Side-chain changes in a nanobody directed at a PqqD family protein

The target was a PqqD family protein from Eubacteriales, or possibly one domain of it. Its site was a largely helical surface where hydrophobic side chains lay among lysines and acidic residues.

Target sequence: MKIKNGFVMKEVAGSNVVVKVCGNVDFDSMMTLNESAAILWKKLEDGADFAQLIETLLTEYETNRKTAEKDVLVFVKKLEDAGILE

Starting nanobody sequence: QVQLQESGGGLVQAGGSLRLSCAASGSTLSDFITGWYRQAPGKEREFVATILSGGRTFYADSVKGRFTISRDNAKNTVYLQMNSLKPEDTAVYYCAVLEVSDDDSDDGYEYWGQGTQVTVSS

All structures and outcomes described here were predicted computationally, and none was tested in the laboratory. Each mutant was made from, and compared with, the best design up to that point, called the current lead.

The first swap was T50→M in the binder's CDR2, where threonine rested against target L73. It was predicted to weaken binding, and the starting design was retained. No reliable pose emerged for the mutant, though the longer methionine may have needed more room than the position offered.

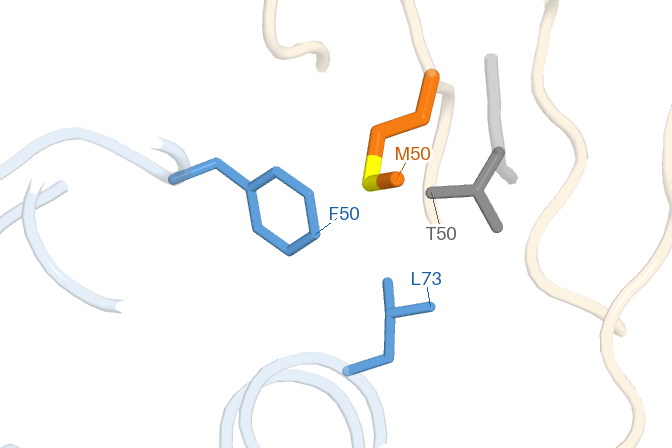
T50→M beside target F50 and L73, with the old side chain in gray, the new one in orange and target residues in blue. Dashes in these pictures mark polar contacts in a single prediction; the discussion ignores those that don't recur across predictions.

In CDR1, D31→T replaced an aspartate that only grazed target K77. Predicted binding strengthened, and the mutant became the current lead. Threonine made the same marginal contact, so the contacts did not explain the gain.

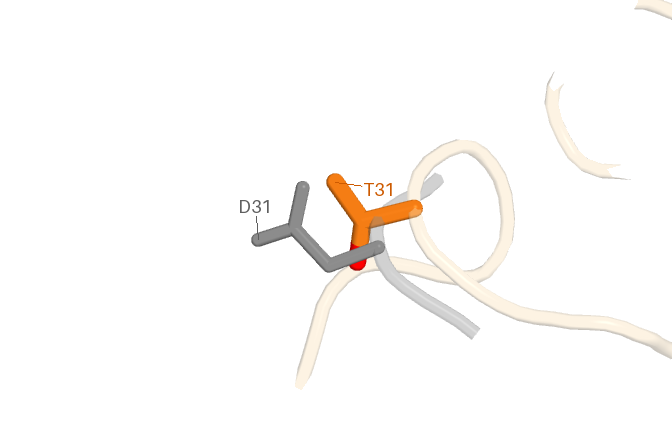
D31→T, with no target residue near enough to be drawn.

The next mutant combined L98→I, S101→G and E110→Q in CDR3. L98 had leaned on target K70, E110 had brushed it, and S101 had no regular partner. Predicted binding was about the same, and the swaps were dropped. I98 lightly touched target K70, L73 and V74, G101 skimmed target K78, and Q110 still brushed target K70, all contacts probably too faint to matter.

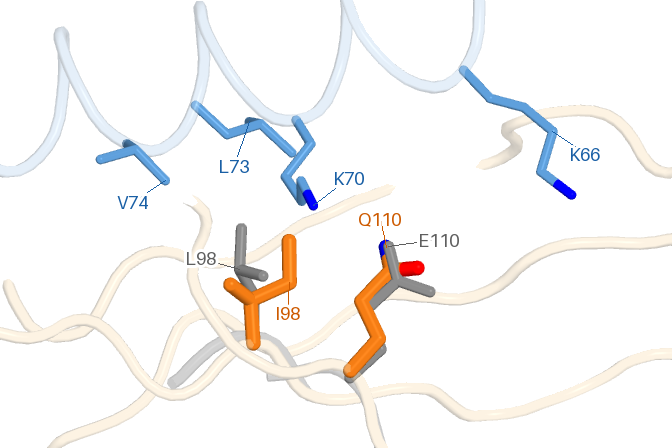
L98→I and E110→Q with target K66, K70, L73 and V74.

R56→I removed a CDR2 arginine that lay against target M1, E80 and L85, formed a salt bridge with E80 and hydrogen-bonded to the backbone of target E86. Modelled binding hardly moved, so arginine stayed. Isoleucine still packed against target E80 and L85, and the binder backbone at G55 and I56 bonded to that glutamate. Binder Y37 gained a hydrogen bond to target E69, while binder T50 left target L73. The new contacts may have offset the lost salt bridge.

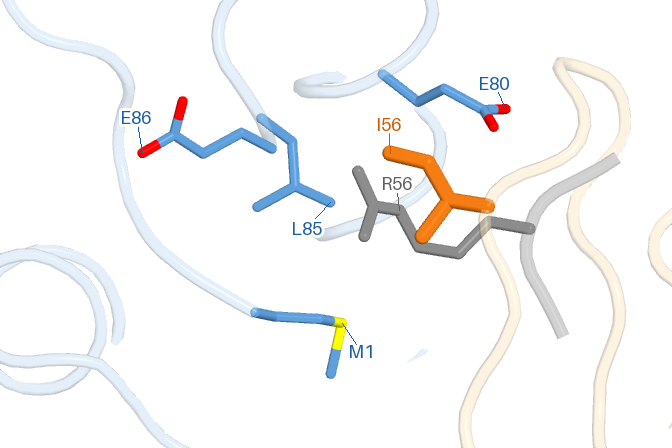
R56→I with target M1, E80, L85 and E86.

S101→L put a larger, hydrophobic residue at a CDR3 position without a lasting target contact. It left predicted binding essentially unchanged and was not kept. Leucine found no partner either, presumably because no target surface lay within its reach.

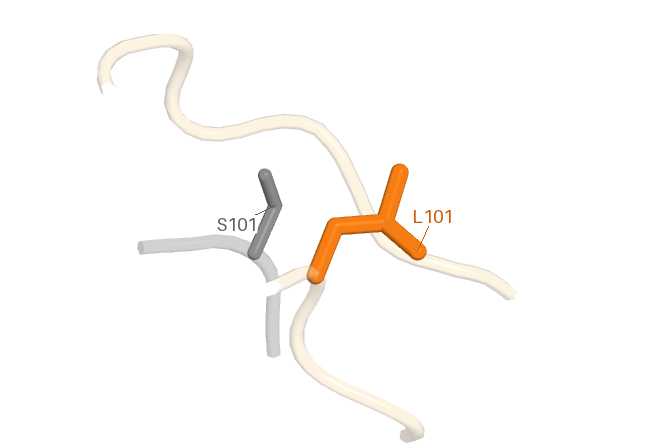
S101→L, with no target residue in drawing range.

F58→H altered a CDR2 ring seated among target M1, F50, L73 and V76. The prediction was for weaker binding, and phenylalanine remained. Histidine contacted target F50 and I54 and hydrogen-bonded to target E69, while framework F47 lost target F50. Binder T31 and L52 picked up contacts with target K77, and L52 also with target F50. These gains apparently could not make up for a smaller, more polar ring covering the hydrophobic patch less well.

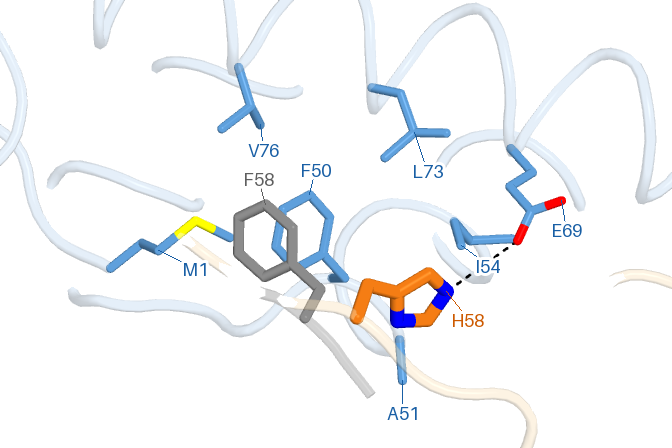
F58→H among target residues including M1, F50, I54, E69, L73 and V76.

In CDR3, S105→I replaced a serine that had no consistent contact with the target. No real change in binding was predicted, and the current lead stood. Isoleucine just reached target V74, probably burying too little surface to help.

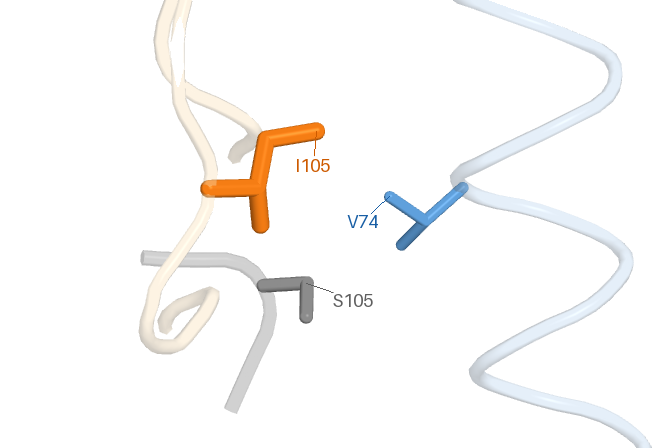
S105→I beside target V74.

T50→Y placed an aromatic ring where the binder's threonine met target L73. This was predicted to weaken binding and was discarded. The mutant could not be placed with confidence, but the methionine and tyrosine results together suggested a space too tight for large side chains.

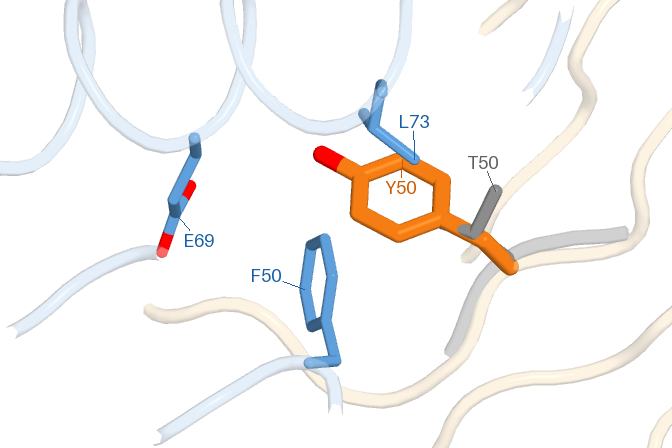
T50→Y with target F50, E69 and L73.

R56→S, F58→H and L98→I were then made together. They changed the arginine paired with target E80, the ring covering target M1, F50, L73 and V76, and the leucine against target K70. Predicted binding weakened greatly, and the mutant was set aside. It had no dependable pose. F58→H had been unfavorable alone, and shortening the nearby arginine may have compounded that loss, although the shares could not be separated.

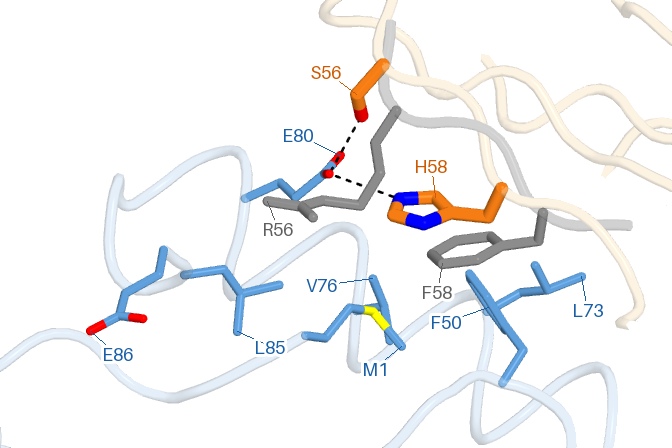
F58→H and R56→S with target M1, F50, L73, V76, E80, L85 and E86.

Another combination joined L52→E, R56→V and L98→I. In CDR2, L52 had rested on target V76 and E80 and R56 had paired with that glutamate, while L98 in CDR3 met target K70. Much weaker binding was predicted, so none was kept. The complex was too uncertain to read, but adding a negative charge near target E80 while removing a positive one could plausibly have caused repulsion.

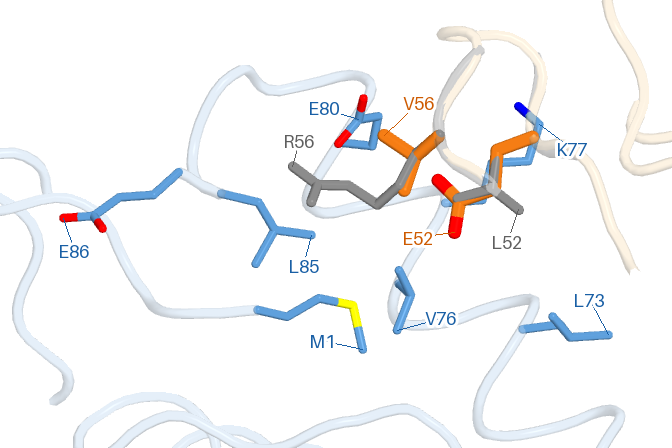
L52→E and R56→V laid onto the earlier design's pose, with target residues including V76, K77 and E80.

D106→L exchanged a CDR3 aspartate that had no stable partner for a hydrophobic residue of similar size. The swap was predicted to strengthen binding and joined T31 in the current lead. Leucine settled against target D71, V74 and F75. Binder I33 and L98 also gained packing with target V74, and binder S53 a hydrogen bond to target K77. Leucine probably anchored the loop on a patch whose nonpolar and acidic residues had both been ill suited to aspartate.

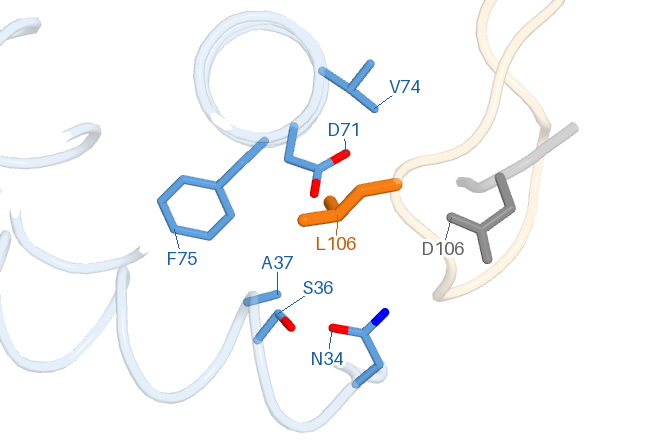
D106→L, with the old binder laid onto the new pose, among target N34, S36, A37, D71, V74 and F75.

S53→Q lengthened a CDR2 side chain at a position hydrogen-bonded to target K77 and D81. Computed binding weakened sharply, and serine was retained. No trustworthy pose was obtained. Glutamine can also form hydrogen bonds, so the likelier difficulty was fitting its extra length so close to the helix.

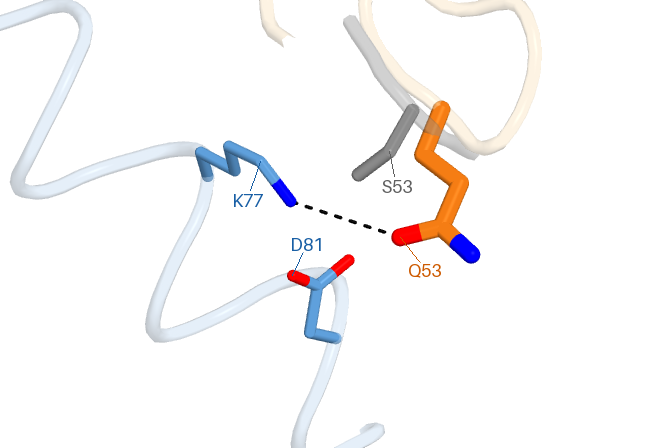
S53→Q beside target K77 and D81.

G54→H, G55→K and R56→N rewrote the adjoining stretch of CDR2. The G54 backbone had bonded to target E80, G55 had grazed it, and R56 had formed a salt bridge with it while also contacting target M1 and E86. The set was predicted to weaken binding greatly and was rejected. With no reliable pose, the cause remained uncertain. Glycine permits turns that other residues resist, so the loop may have lost its shape.

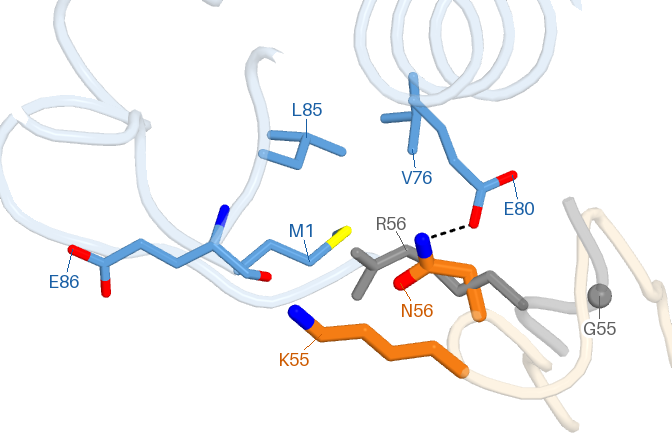
R56→N and G55→K with target M1, V76, E80, L85 and E86.

S101→G was next made alone, in a current lead where this serine shared a backbone hydrogen bond with target K78. Predicted binding weakened, and serine stayed. Glycine held no regular contact, and the binder also lost the bonds from S53 to target K77 and from S105 to target K78, along with the packing of D104 against target T32. Added flexibility may have become costly now that the loop lay on the target, unlike in the earlier mutants at this position.

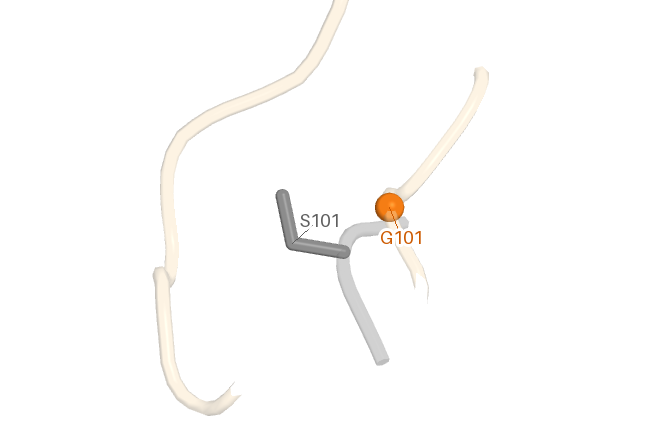
S101→G, with no target residue close enough to appear.

S105→G changed another CDR3 serine with a backbone hydrogen bond to target K78. Weaker binding was the predicted result, and the swap was dropped. Glycine only brushed that lysine, and the backbone bonds from binder S101 to target K78 and from binder D104 to target N34 disappeared. This again suggested a loosened loop.

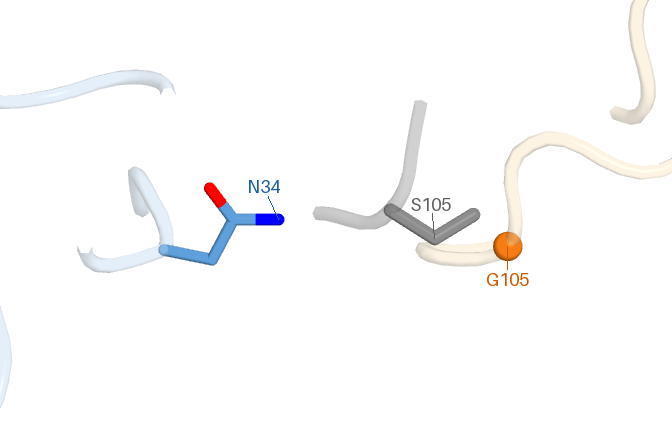
S105→G near target N34.

T34→A trimmed a CDR1 residue that made no sustained contact with the target. It strengthened predicted binding and was carried forward. Alanine had no regular partner either, while binder L52 gained packing with target K77 and binder L98 lost it with target V74. A small adjustment within the nanobody was possible, but the contacts gave no clear reason.

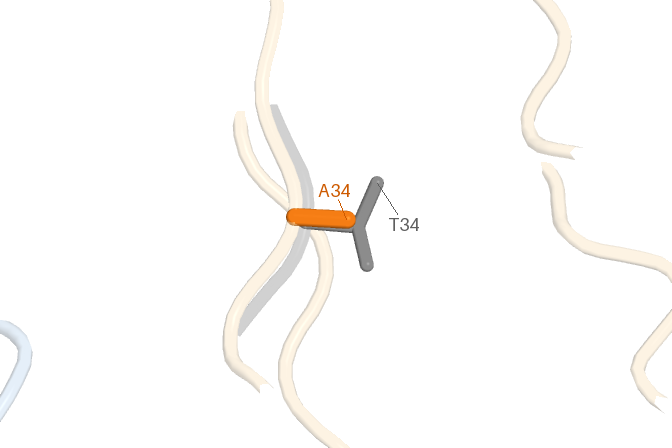
T34→A, with no target residue near enough to show.

L29→I in CDR1 was combined with D102→P and G108→A in CDR3, all at positions lacking a steady partner. Together they were predicted to strengthen binding, and all entered the current lead. I29 remained off the target, P102 grazed target K78, and A108 grazed target V74. The binder lost R56 packing with target E80, the D104 backbone bond to target N34 and the D107 salt bridge to target K70. The contacts thus explained little. Proline and alanine may have stiffened CDR3, but no single swap could be credited.

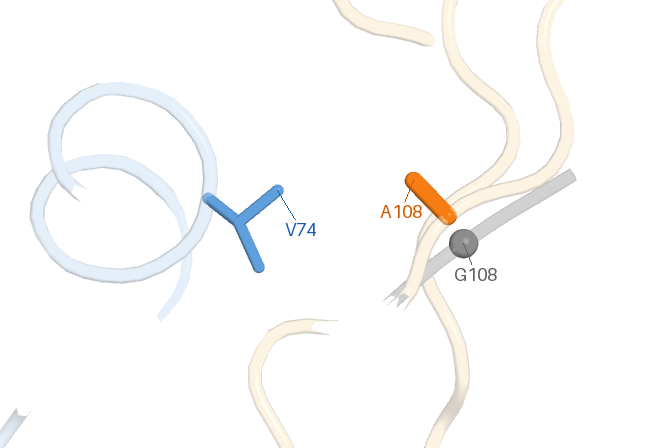
G108→A beside target V74.

S105→G was repeated in this background, where the serine's backbone still bonded to target K78. This time predicted binding was about level, and the current lead was unchanged. Glycine preserved the bond, perhaps because a stiffer loop no longer depended on serine for its shape.

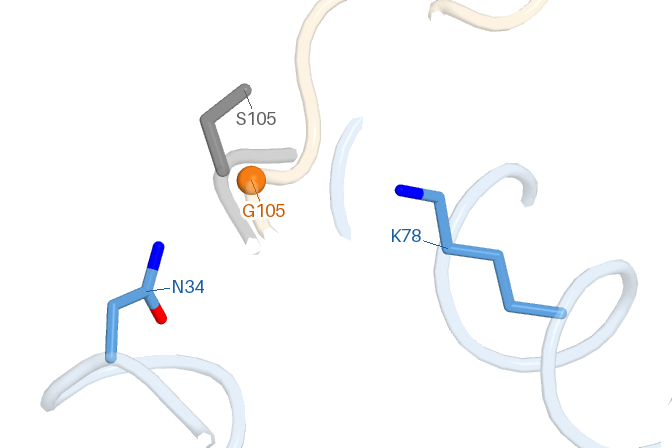
S105→G with target N34 and K78.

D104→W introduced a large aromatic side chain where a CDR3 aspartate lay against target T32. It made little difference to predicted binding and was not adopted. Tryptophan spread across target M31, L33, F75, K78 and L79. The backbone of binder S105 switched from target K78 to N34, and binder R56 lost its bond to target E86, so the extra packing may have been cancelled by disturbance elsewhere.

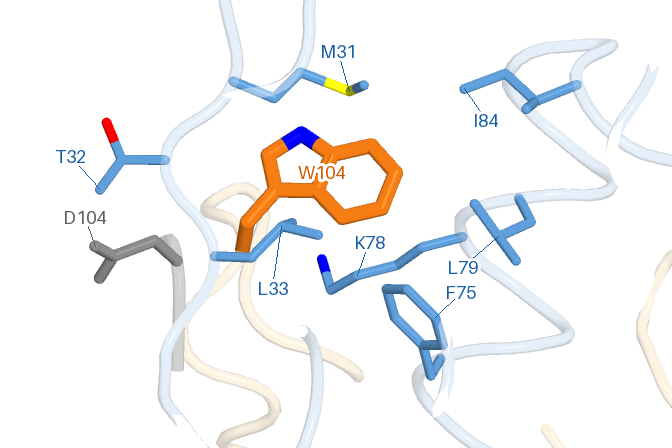
D104→W among target M31, T32, L33, F75, K78, L79 and I84.

The best design overall carried L29→I, D31→T, T34→A, D102→P, D106→L and G108→A. It was predicted to bind far more strongly than the starting nanobody, and its interface was modelled with confidence.

Final sequence: QVQLQESGGGLVQAGGSLRLSCAASGSTISTFIAGWYRQAPGKEREFVATILSGGRTFYADSVKGRFTISRDNAKNTVYLQMNSLKPEDTAVYYCAVLEVSPDDSLDAYEYWGQGTQVTVSS

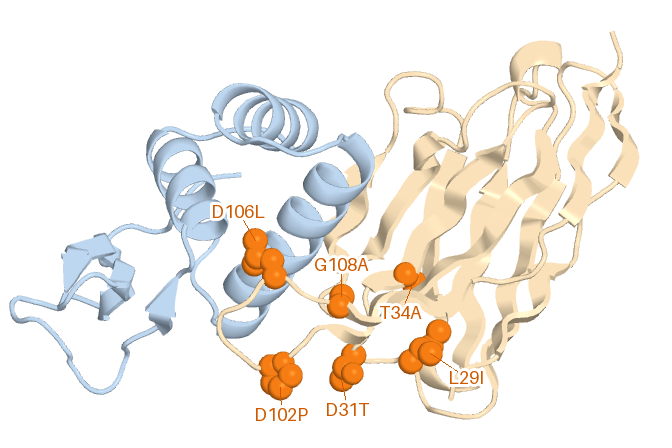
The whole final complex, with the target in pale blue, the binder in pale orange and side chains that differ from the start as orange spheres.

Taken together, the predictions favored hydrophobic cover along the target's helical face. The clearest cases were binder F58 over target M1, F50, L73 and V76, and binder L106 against target A37, D71, V74 and F75, with binder I33, F47, L52 and V100 adding further packing. Small side chains were preferred at binder T50, against target L73, and at binder S53, bonded to target K77. Binder R56 paired with target E80, although isoleucine served about as well. CDR3 held target K78 through backbone bonds at S101, D103 and S105. The binder's T31, A34 and the group of I29, P102 and A108 were also favored, for less evident reasons.

The predictions disfavored larger residues at binder positions 50 and 53, histidine at 58, and the combined swaps that altered CDR2 around target E80. They also went against glycine at binder position 101 once CDR3 was engaged, and at 105 in the absence of the I29, P102 and A108 group. Added hydrophobic bulk at binder positions 101, 104 and 105 brought no predicted gain, even where it made extensive new contact.